# Changes to a minibinder against a Pseudomonas PilZ domain-containing protein

The target was a PilZ domain-containing protein from Pseudomonas.

Target sequence: MGQLDQQYSEKRDFIRMTVDAEVTATARGQRIQATCHDLSGNGIQLRAKCDWALGEKVEVHLPSHSQELADYNAMTEVVRVEELPDGYRILGLSVIRP

Starting binder sequence: HSKEKAAEEPVSIVIQFRIFRLIQRIIYIINNEKGDKDYEDKMKEISKEVEKIVKKKGYTVDVVERNILKRISDEDRDEVKEAFAEVRKYIPQ

Predicted structure:
Amino acid sequence: MGQLDQQYSEKRDFIRMTVDAEVTATARGQRIQATCHDLSGNGIQLRAKCDWALGEKVEVHLPSHSQELADYNAMTEVVRVEELPDGYRILGLSVIRP
Amino acid sequence: HSKEKAAEEPVSIVIQFRIFRLIQRIIYIINNEKGDKDYEDKMKEISKEVEKIVKKKGYTVDVVERNILKRISDEDRDEVKEAFAEVRKYIPQ
Repeated sequence: MGQLDQQYSEKRDFIRMTVDAEVTATARGQRIQATCHDLSGNGIQLRAKCDWALGEKVEVHLPSHSQELADYNAMTEVVRVEELPDGYRILGLSVIRP
Repeated sequence: HSKEKAAEEPVSIVIQFRIFRLIQRIIYIINNEKGDKDYEDKMKEISKEVEKIVKKKGYTVDVVERNILKRISDEDRDEVKEAFAEVRKYIPQ
């Protein structure tokens, strides 16, 4: 969240890229399969069957499928939750810089 | 109607994410910093990073752009295309 571009919040500089790919999400030692719906500059939107709530720290892993490229790993924080039927949630995640 | 040959294998989503993040920085700079003294230096530096990532994995910028554009809404597609066009100005052909 320590981005220096605070003035960017009103601009359309955060175009979303639809991903629709499976990722692994981990919180409090619980690892689940989730769908990454989209990515933006510092945001990740996941769809997952979980009870994780605002403020939860979630580690996200995107596989690279390449020996020469490391998997993408990000520590994130849940900043938005939308409840869906059947125990699913849409989580808005904000990437935490080390 | 005839199926065109698959041009290239799909680009890894991790590469698309890394490149897209750089493209968003390019868009921000174009929209907000075009008058800055270091505009050209910033554009060149980011564009070189795009090229480095793309070439390290044997892709081209064109292939990566095509992969990314499939994931961008119609309303935003032209802006993303413009950013890639700017990148091409700063890297060797």

All structures and binding effects were computed rather than measured, and may be mistaken.

## I13G and F20R

Both changes fell in the binder's first helix, where Ile13 rested against target Val19 and Leu62, and Phe20 against target Ile15, Arg16 and Met17. After I13G and F20R, the binder was predicted to bind far more loosely, and the starting sequence remained the working design.

The mutant could not be placed reliably on the target. Deleting one hydrophobic side chain and replacing another with a charged one probably undermined the nonpolar interface, although the two effects could not be separated.

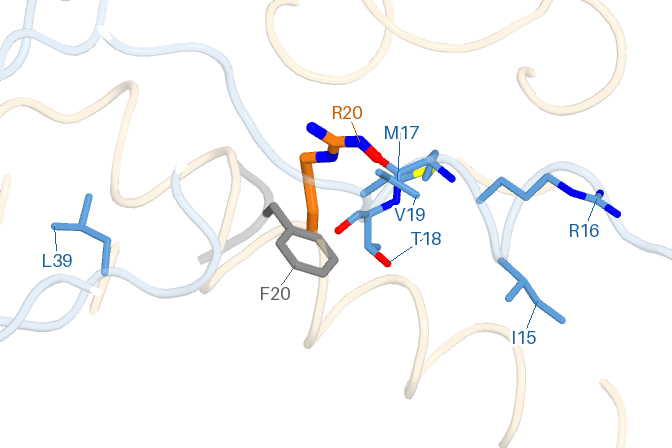
F20R beside target Ile15, Arg16 and Met17, with the old side chain gray, the new one orange and target residues blue. Here and below, any dashes link polar atoms that lie close in one sampled model; a bond that most other predictions lack is treated as absent in the text.

## R71T and V80H

Binder Arg71, in helix 3, lay along target Met17 and Thr18 and hydrogen-bonded to the backbone of Thr18 and Val19. Val80, in helix 4, touched target Ile15. Against the target, the R71T/V80H form was predicted to perform far worse than the working design and was discarded.

No dependable complex emerged. Threonine was presumably too short to reproduce arginine's side-chain bonds, and polar histidine may have been a poor partner for target Ile15.

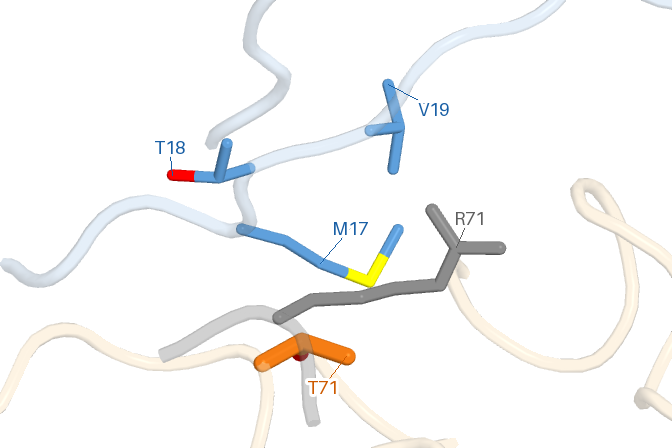
R71T with target Met17, Thr18 and Val19.

## V14N and Q16Y

In binder helix 1, Val14 contacted target Leu62, Ser64 and Tyr72, while Gln16 met target Met17. With V14N and Q16Y in place, the modelled target was engaged about as well as by the working design, which was retained.

Asn14 still touched target Tyr72 and hydrogen-bonded to the backbone of Leu62 and Ala70, while Tyr16 stayed against target Met17. The new bonds may have offset the loss of valine's nonpolar packing.

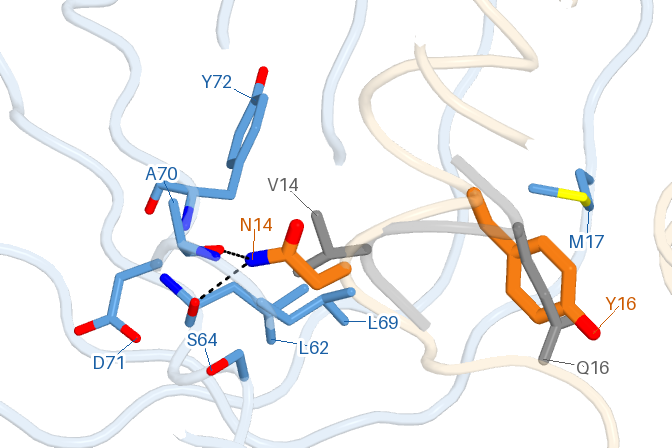
V14N and Q16Y among target Met17, Leu62, Ala70 and Tyr72.

## F17L and R71L

Binder Phe17, in helix 1, sat against target Leu39 and Tyr72, and Arg71 bonded to the target backbone at Thr18 and Val19. Owing to F17L and R71L, the complex was predicted to weaken, and neither change was kept.

Leu17 retained only target Tyr72. Leu71 preserved the packing and the main-chain bond to target Thr18, but its side chain could not donate hydrogen bonds. Either loss could have contributed.

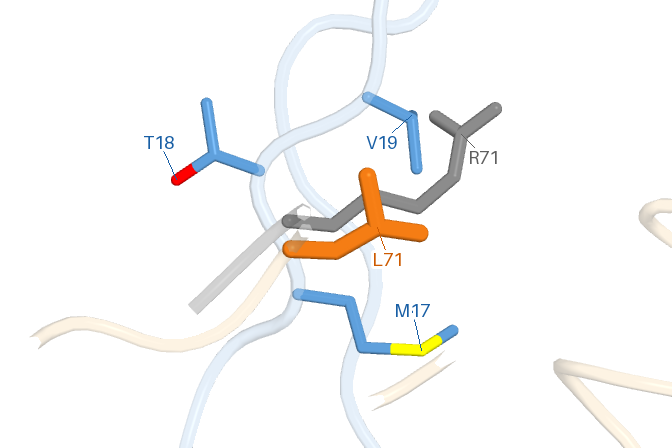
R71L alongside target Met17, Thr18 and Val19.

## K3P and Q24D

Lys3, in the binder's N-terminal loop, had no persistent target contact. Gln24, in helix 1, touched target Phe14 and bonded to the backbone of Ile15. After K3P and Q24D, the binder was expected to bind more tightly, and this mutant became the working design.

Pro3 likewise had no lasting partner, Asp24 only grazed target Gly41, and binder Phe17 gained contact with target Met17. Given the lost hydrogen bond, these contacts did not readily explain the improvement.

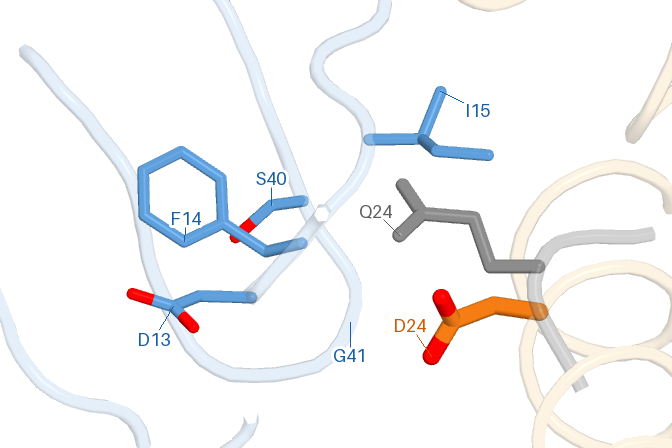
Q24D near target Phe14, Ile15 and Gly41.

## Q16D and E75L

Binder Gln16 now lightly touched target Met17, and Glu75, in helix 4, just reached target Arg12. The Q16D/E75L form was computed to perform far worse against the target than the working design and was set aside.

Its placement was unresolved. Aspartate may have brought a charge too close to the nonpolar target Met17, while leucine removed a possible attraction to target Arg12.

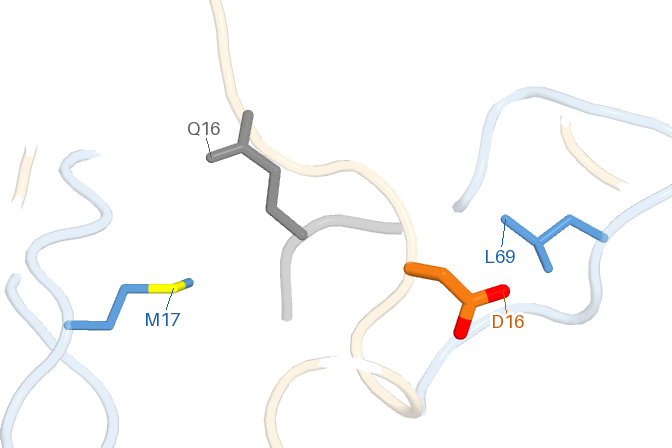
Q16D overlaid on the earlier design's pose, with target Met17 and Leu69.

## D24I and Y28H

Along binder helix 1, Asp24 skimmed target Gly41 and Tyr28 leaned on target Tyr8. With D24I and Y28H in place, predicted engagement of the target roughly matched that of the working design, so neither was adopted.

Ile24 reached target Ile15, whereas His28 held no consistent contact. The gain and loss may have balanced, or neither contact mattered much.

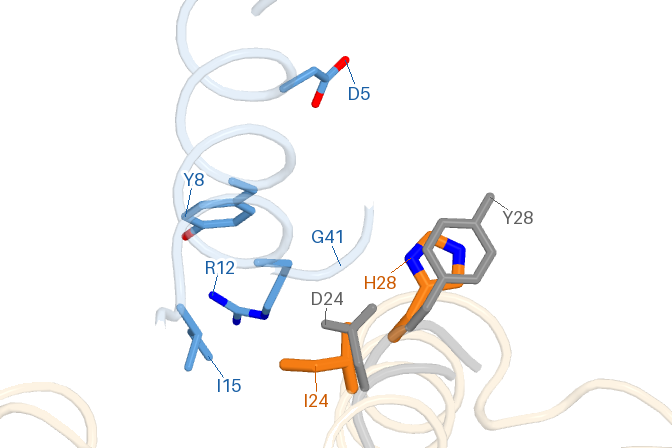
D24I and Y28H with target Tyr8, Ile15 and Gly41.

## K56A and I72M

Binder Lys56, in helix 2, lay against target Glu68. Ile72, in the loop after helix 3, contacted target Ile15 and Met17. Following K56A and I72M, the modelled complex stayed about as strong as before, leaving the working design unchanged.

Ala56 scarcely reached target Glu68, Met72 met target Ile15 and Arg16, and binder Arg71 lost its bond to target Val19. Methionine probably served as an adequate hydrophobic substitute, and the lysine contact appeared dispensable.

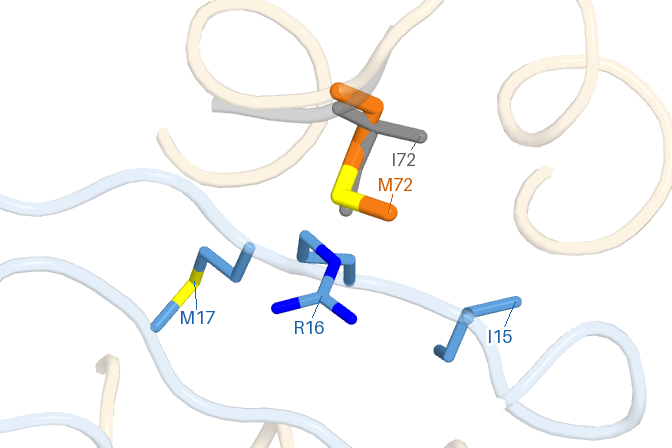
I72M next to target Ile15, Arg16 and Met17.

## Q16L and F17V

Binder Gln16 made marginal contact with target Met17, while its neighbour Phe17 touched target Met17, Leu39 and Tyr72. After Q16L and F17V, the binder was predicted to bind far more tightly, and both changes were carried forward.

Leu16 still only brushed target Met17. Val17 nestled against target Leu39, Leu62 and Tyr72, and binder Phe20 now reached Leu39 too. The smaller valine may have let the helix seat better, while leucine offered a nonpolar, helix-favoring neighbour. Neither change was tested alone.

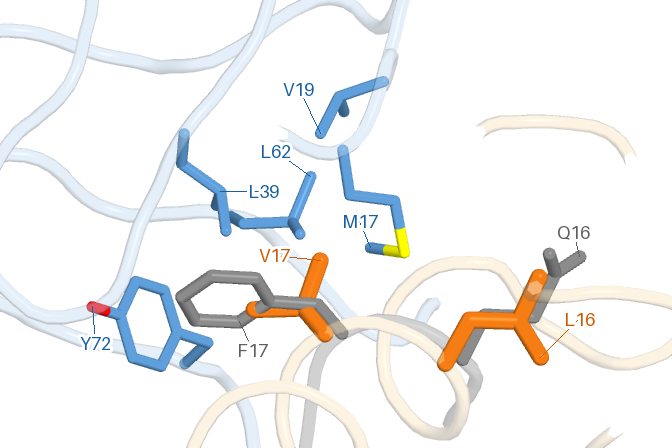
F17V and Q16L among target Met17, Leu39, Leu62 and Tyr72.

## I15V and R18H

In helix 1, the binder's own Ile15 rested on target Leu69, and Arg18 made glancing contact with target Leu69 and Ala70. Against the target, the I15V/R18H form was predicted to outperform the working design, and replaced it.

Val15 kept its contact. His18 packed against target Leu69 and Tyr72 and hydrogen-bonded to the Ala70 backbone. A compact ring able to both pack and bond plausibly suited this site, though a contribution from Val15 could not be excluded.

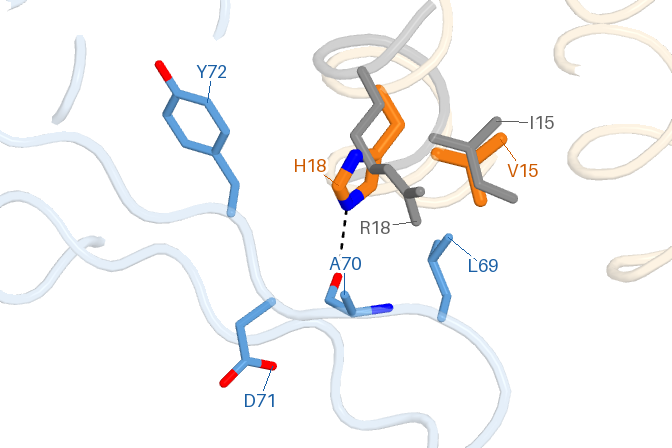
R18H and I15V beside target Leu69, Ala70 and Tyr72.

## I27V and Y28R

Farther along binder helix 1, Ile27 just reached target Ile15, and Tyr28 by now had no regular partner. With I27V and Y28R in place, the target was expected to be engaged far less well than by the working design, and the mutant was dropped.

No trustworthy binding arrangement was found. The sparse original contacts did not account for so large a loss.

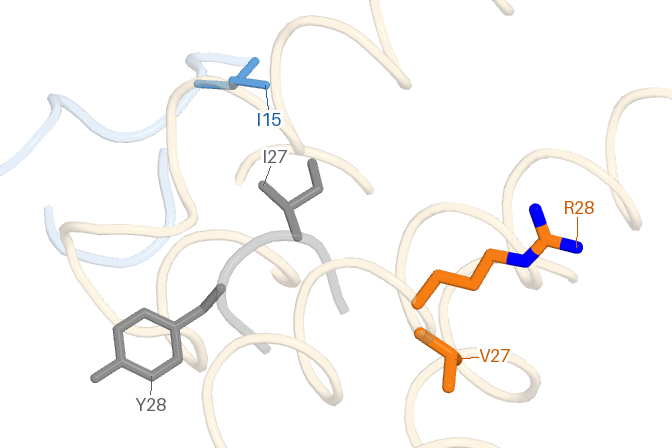
Y28R and I27V superimposed on the earlier design's pose, with target Ile15.

## V14L and K57M

Binder Val14 touched target Leu62, Ser64 and Leu69, and Lys57, in helix 2, hydrogen-bonded to target Ser66. With V14L and K57M, the complex was predicted to hold much as before, and the working design stood.

Leu14 added target Tyr72, and Met57 traded the hydrogen bond for packing against target Glu68 and Leu69. Binder Val17, however, lost target Leu62, suggesting that extra bulk redistributed the packing without improving it.

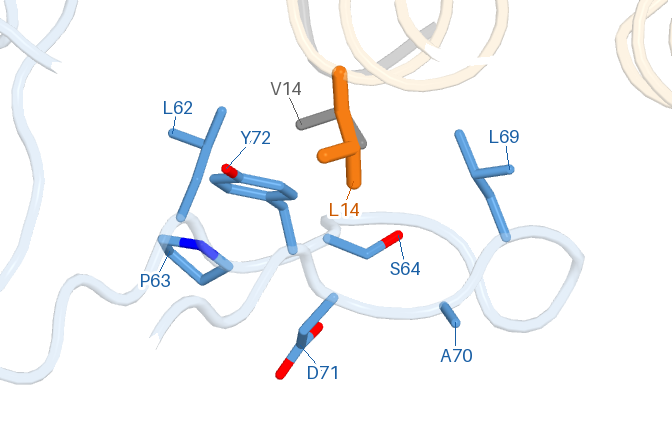
V14L among target Leu62, Ser64, Leu69 and Tyr72.

## R71M and I72L

Binder Arg71 bonded to the backbone of target Thr18 and Val19, while Ile72 lay against target Ile15 and Met17. After R71M and I72L, the binder was expected to bind more loosely, and the changes were rejected.

Met71 packed along target Met17, Thr18 and Val19 but kept only the main-chain bond to Thr18. Leu72 lost target Ile15. Nonpolar contact at position 71 apparently could not make up for the missing hydrogen bonds and reduced packing next door.

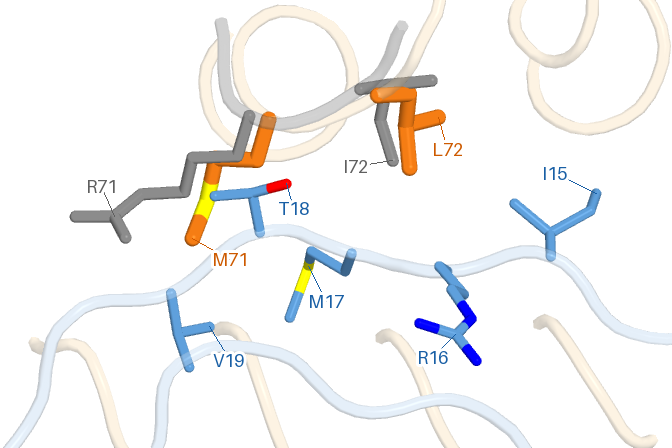
R71M and I72L along target Ile15 through Val19.

## V17I and R71E

Binder Val17 contacted target Leu39, Leu62 and Tyr72, and Arg71 spanned target Met17 to Val19. The V17I/R71E form was computed to perform worse against the target than the working design and was not retained.

Ile17 exchanged target Leu62 for Val19. Glu71 kept its packing and main-chain bond with target Thr18 but lost the other contacts. Glutamate's inability to donate arginine's hydrogen bonds was a plausible cause, although added bulk at position 17 may also have mattered.

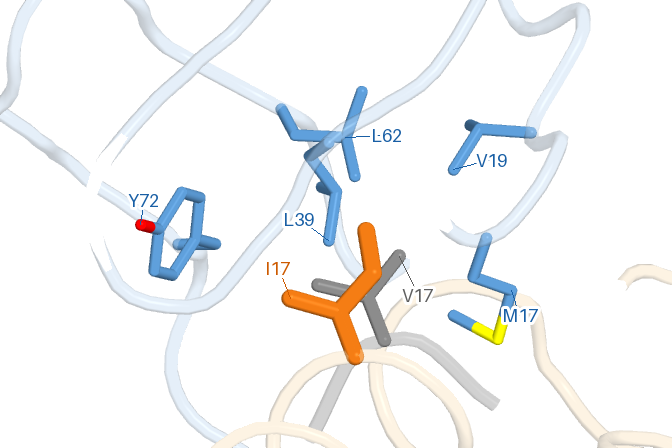
V17I with target Val19, Leu39, Leu62 and Tyr72.

## D24Y and I72R

Binder Asp24 now rested against target Phe14 and Gly41, and Ile72 against target Ile15 and Met17. With D24Y and I72R in place, modelled engagement of the target was far poorer than with the working design, which was kept.

Tyr24 touched target Ile15 and Gly41. Arg72 bonded to the backbone of target Arg16 but gave up the hydrophobic packing, and binder Glu79 and Val80 both lost target Ile15. A charge at this nonpolar patch was the likelier cause, though it was not isolated.

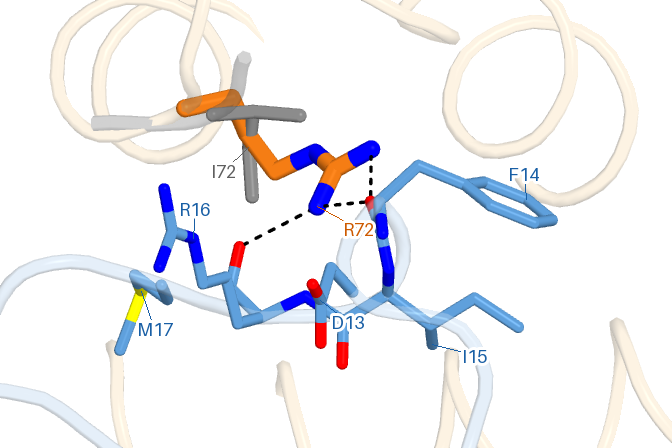
I72R near target Ile15, Arg16 and Met17.

## R21I and D24W

Binder Arg21, in helix 1, touched target Tyr72 and lay near the similarly charged target Arg97. Asp24 contacted target Phe14 and Gly41. Following R21I and D24W, the predicted complex stayed about as stable as before, and neither change was taken up.

Ile21 only skimmed target Leu39, Ser40, Gly41 and Tyr72, while Trp24 covered target Ser40, Gly41 and Asn42. Any relief of charge repulsion may have been cancelled by looser packing against target Tyr72.

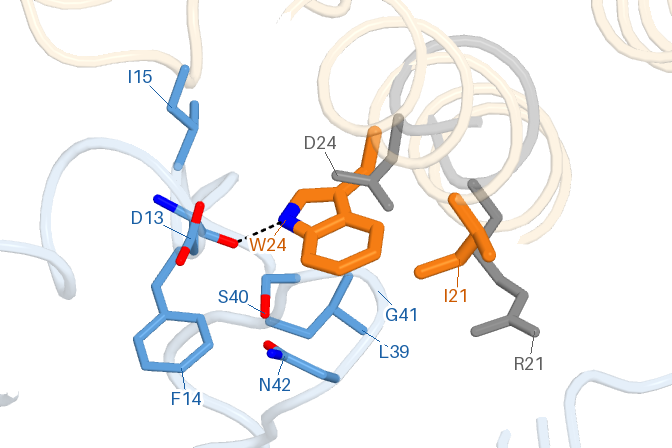
D24W and R21I beside target Phe14, Leu39, Ser40, Gly41 and Asn42.

## The design carrying K3P, I15V, Q16L, F17V, R18H and Q24D

The best design combined these six changes. Its interface was modelled with confidence, and it was predicted to bind far better than the starting binder.

Final binder sequence: HSPEKAAEEPVSIVVLVHIFRLIDRIIYIINNEKGDKDYEDKMKEISKEVEKIVKKKGYTVDVVERNILKRISDEDRDEVKEAFAEVRKYIPQ

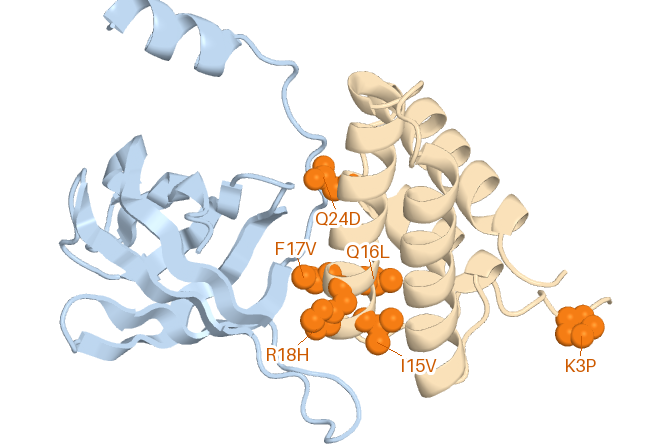
The whole final complex, with the target pale blue, the binder pale orange and side chains that differ from the start as orange spheres.

The predictions favored a largely hydrophobic face on binder helix 1. Ile13, Val14, Val15, Leu16, Val17 and Phe20 together covered target Ile15, Met17, Val19, Leu39, Leu62, Leu69 and Tyr72. The preferred combinations were a small branched residue at position 17 with leucine at 16, and valine at 15 with a histidine at 18 that both packed and bonded to the target backbone.

They also favored arginine at binder position 71, bonding to the backbone of target Thr18 and Val19. Every mutant lacking it fared worse, although each carried a second change. Position 72 was best served by a hydrophobic side chain that reached target Ile15, such as isoleucine or methionine, supported by binder Val80. Binder positions 14, 21, 24, 56 and 57 were more permissive.

As far as paired changes could show, the predictions argued against glycine at binder position 13, histidine at 80, the I27V/Y28R pair, and charged side chains at 16, 20 or 72, beside the nonpolar patch formed by target Ile15 and Met17.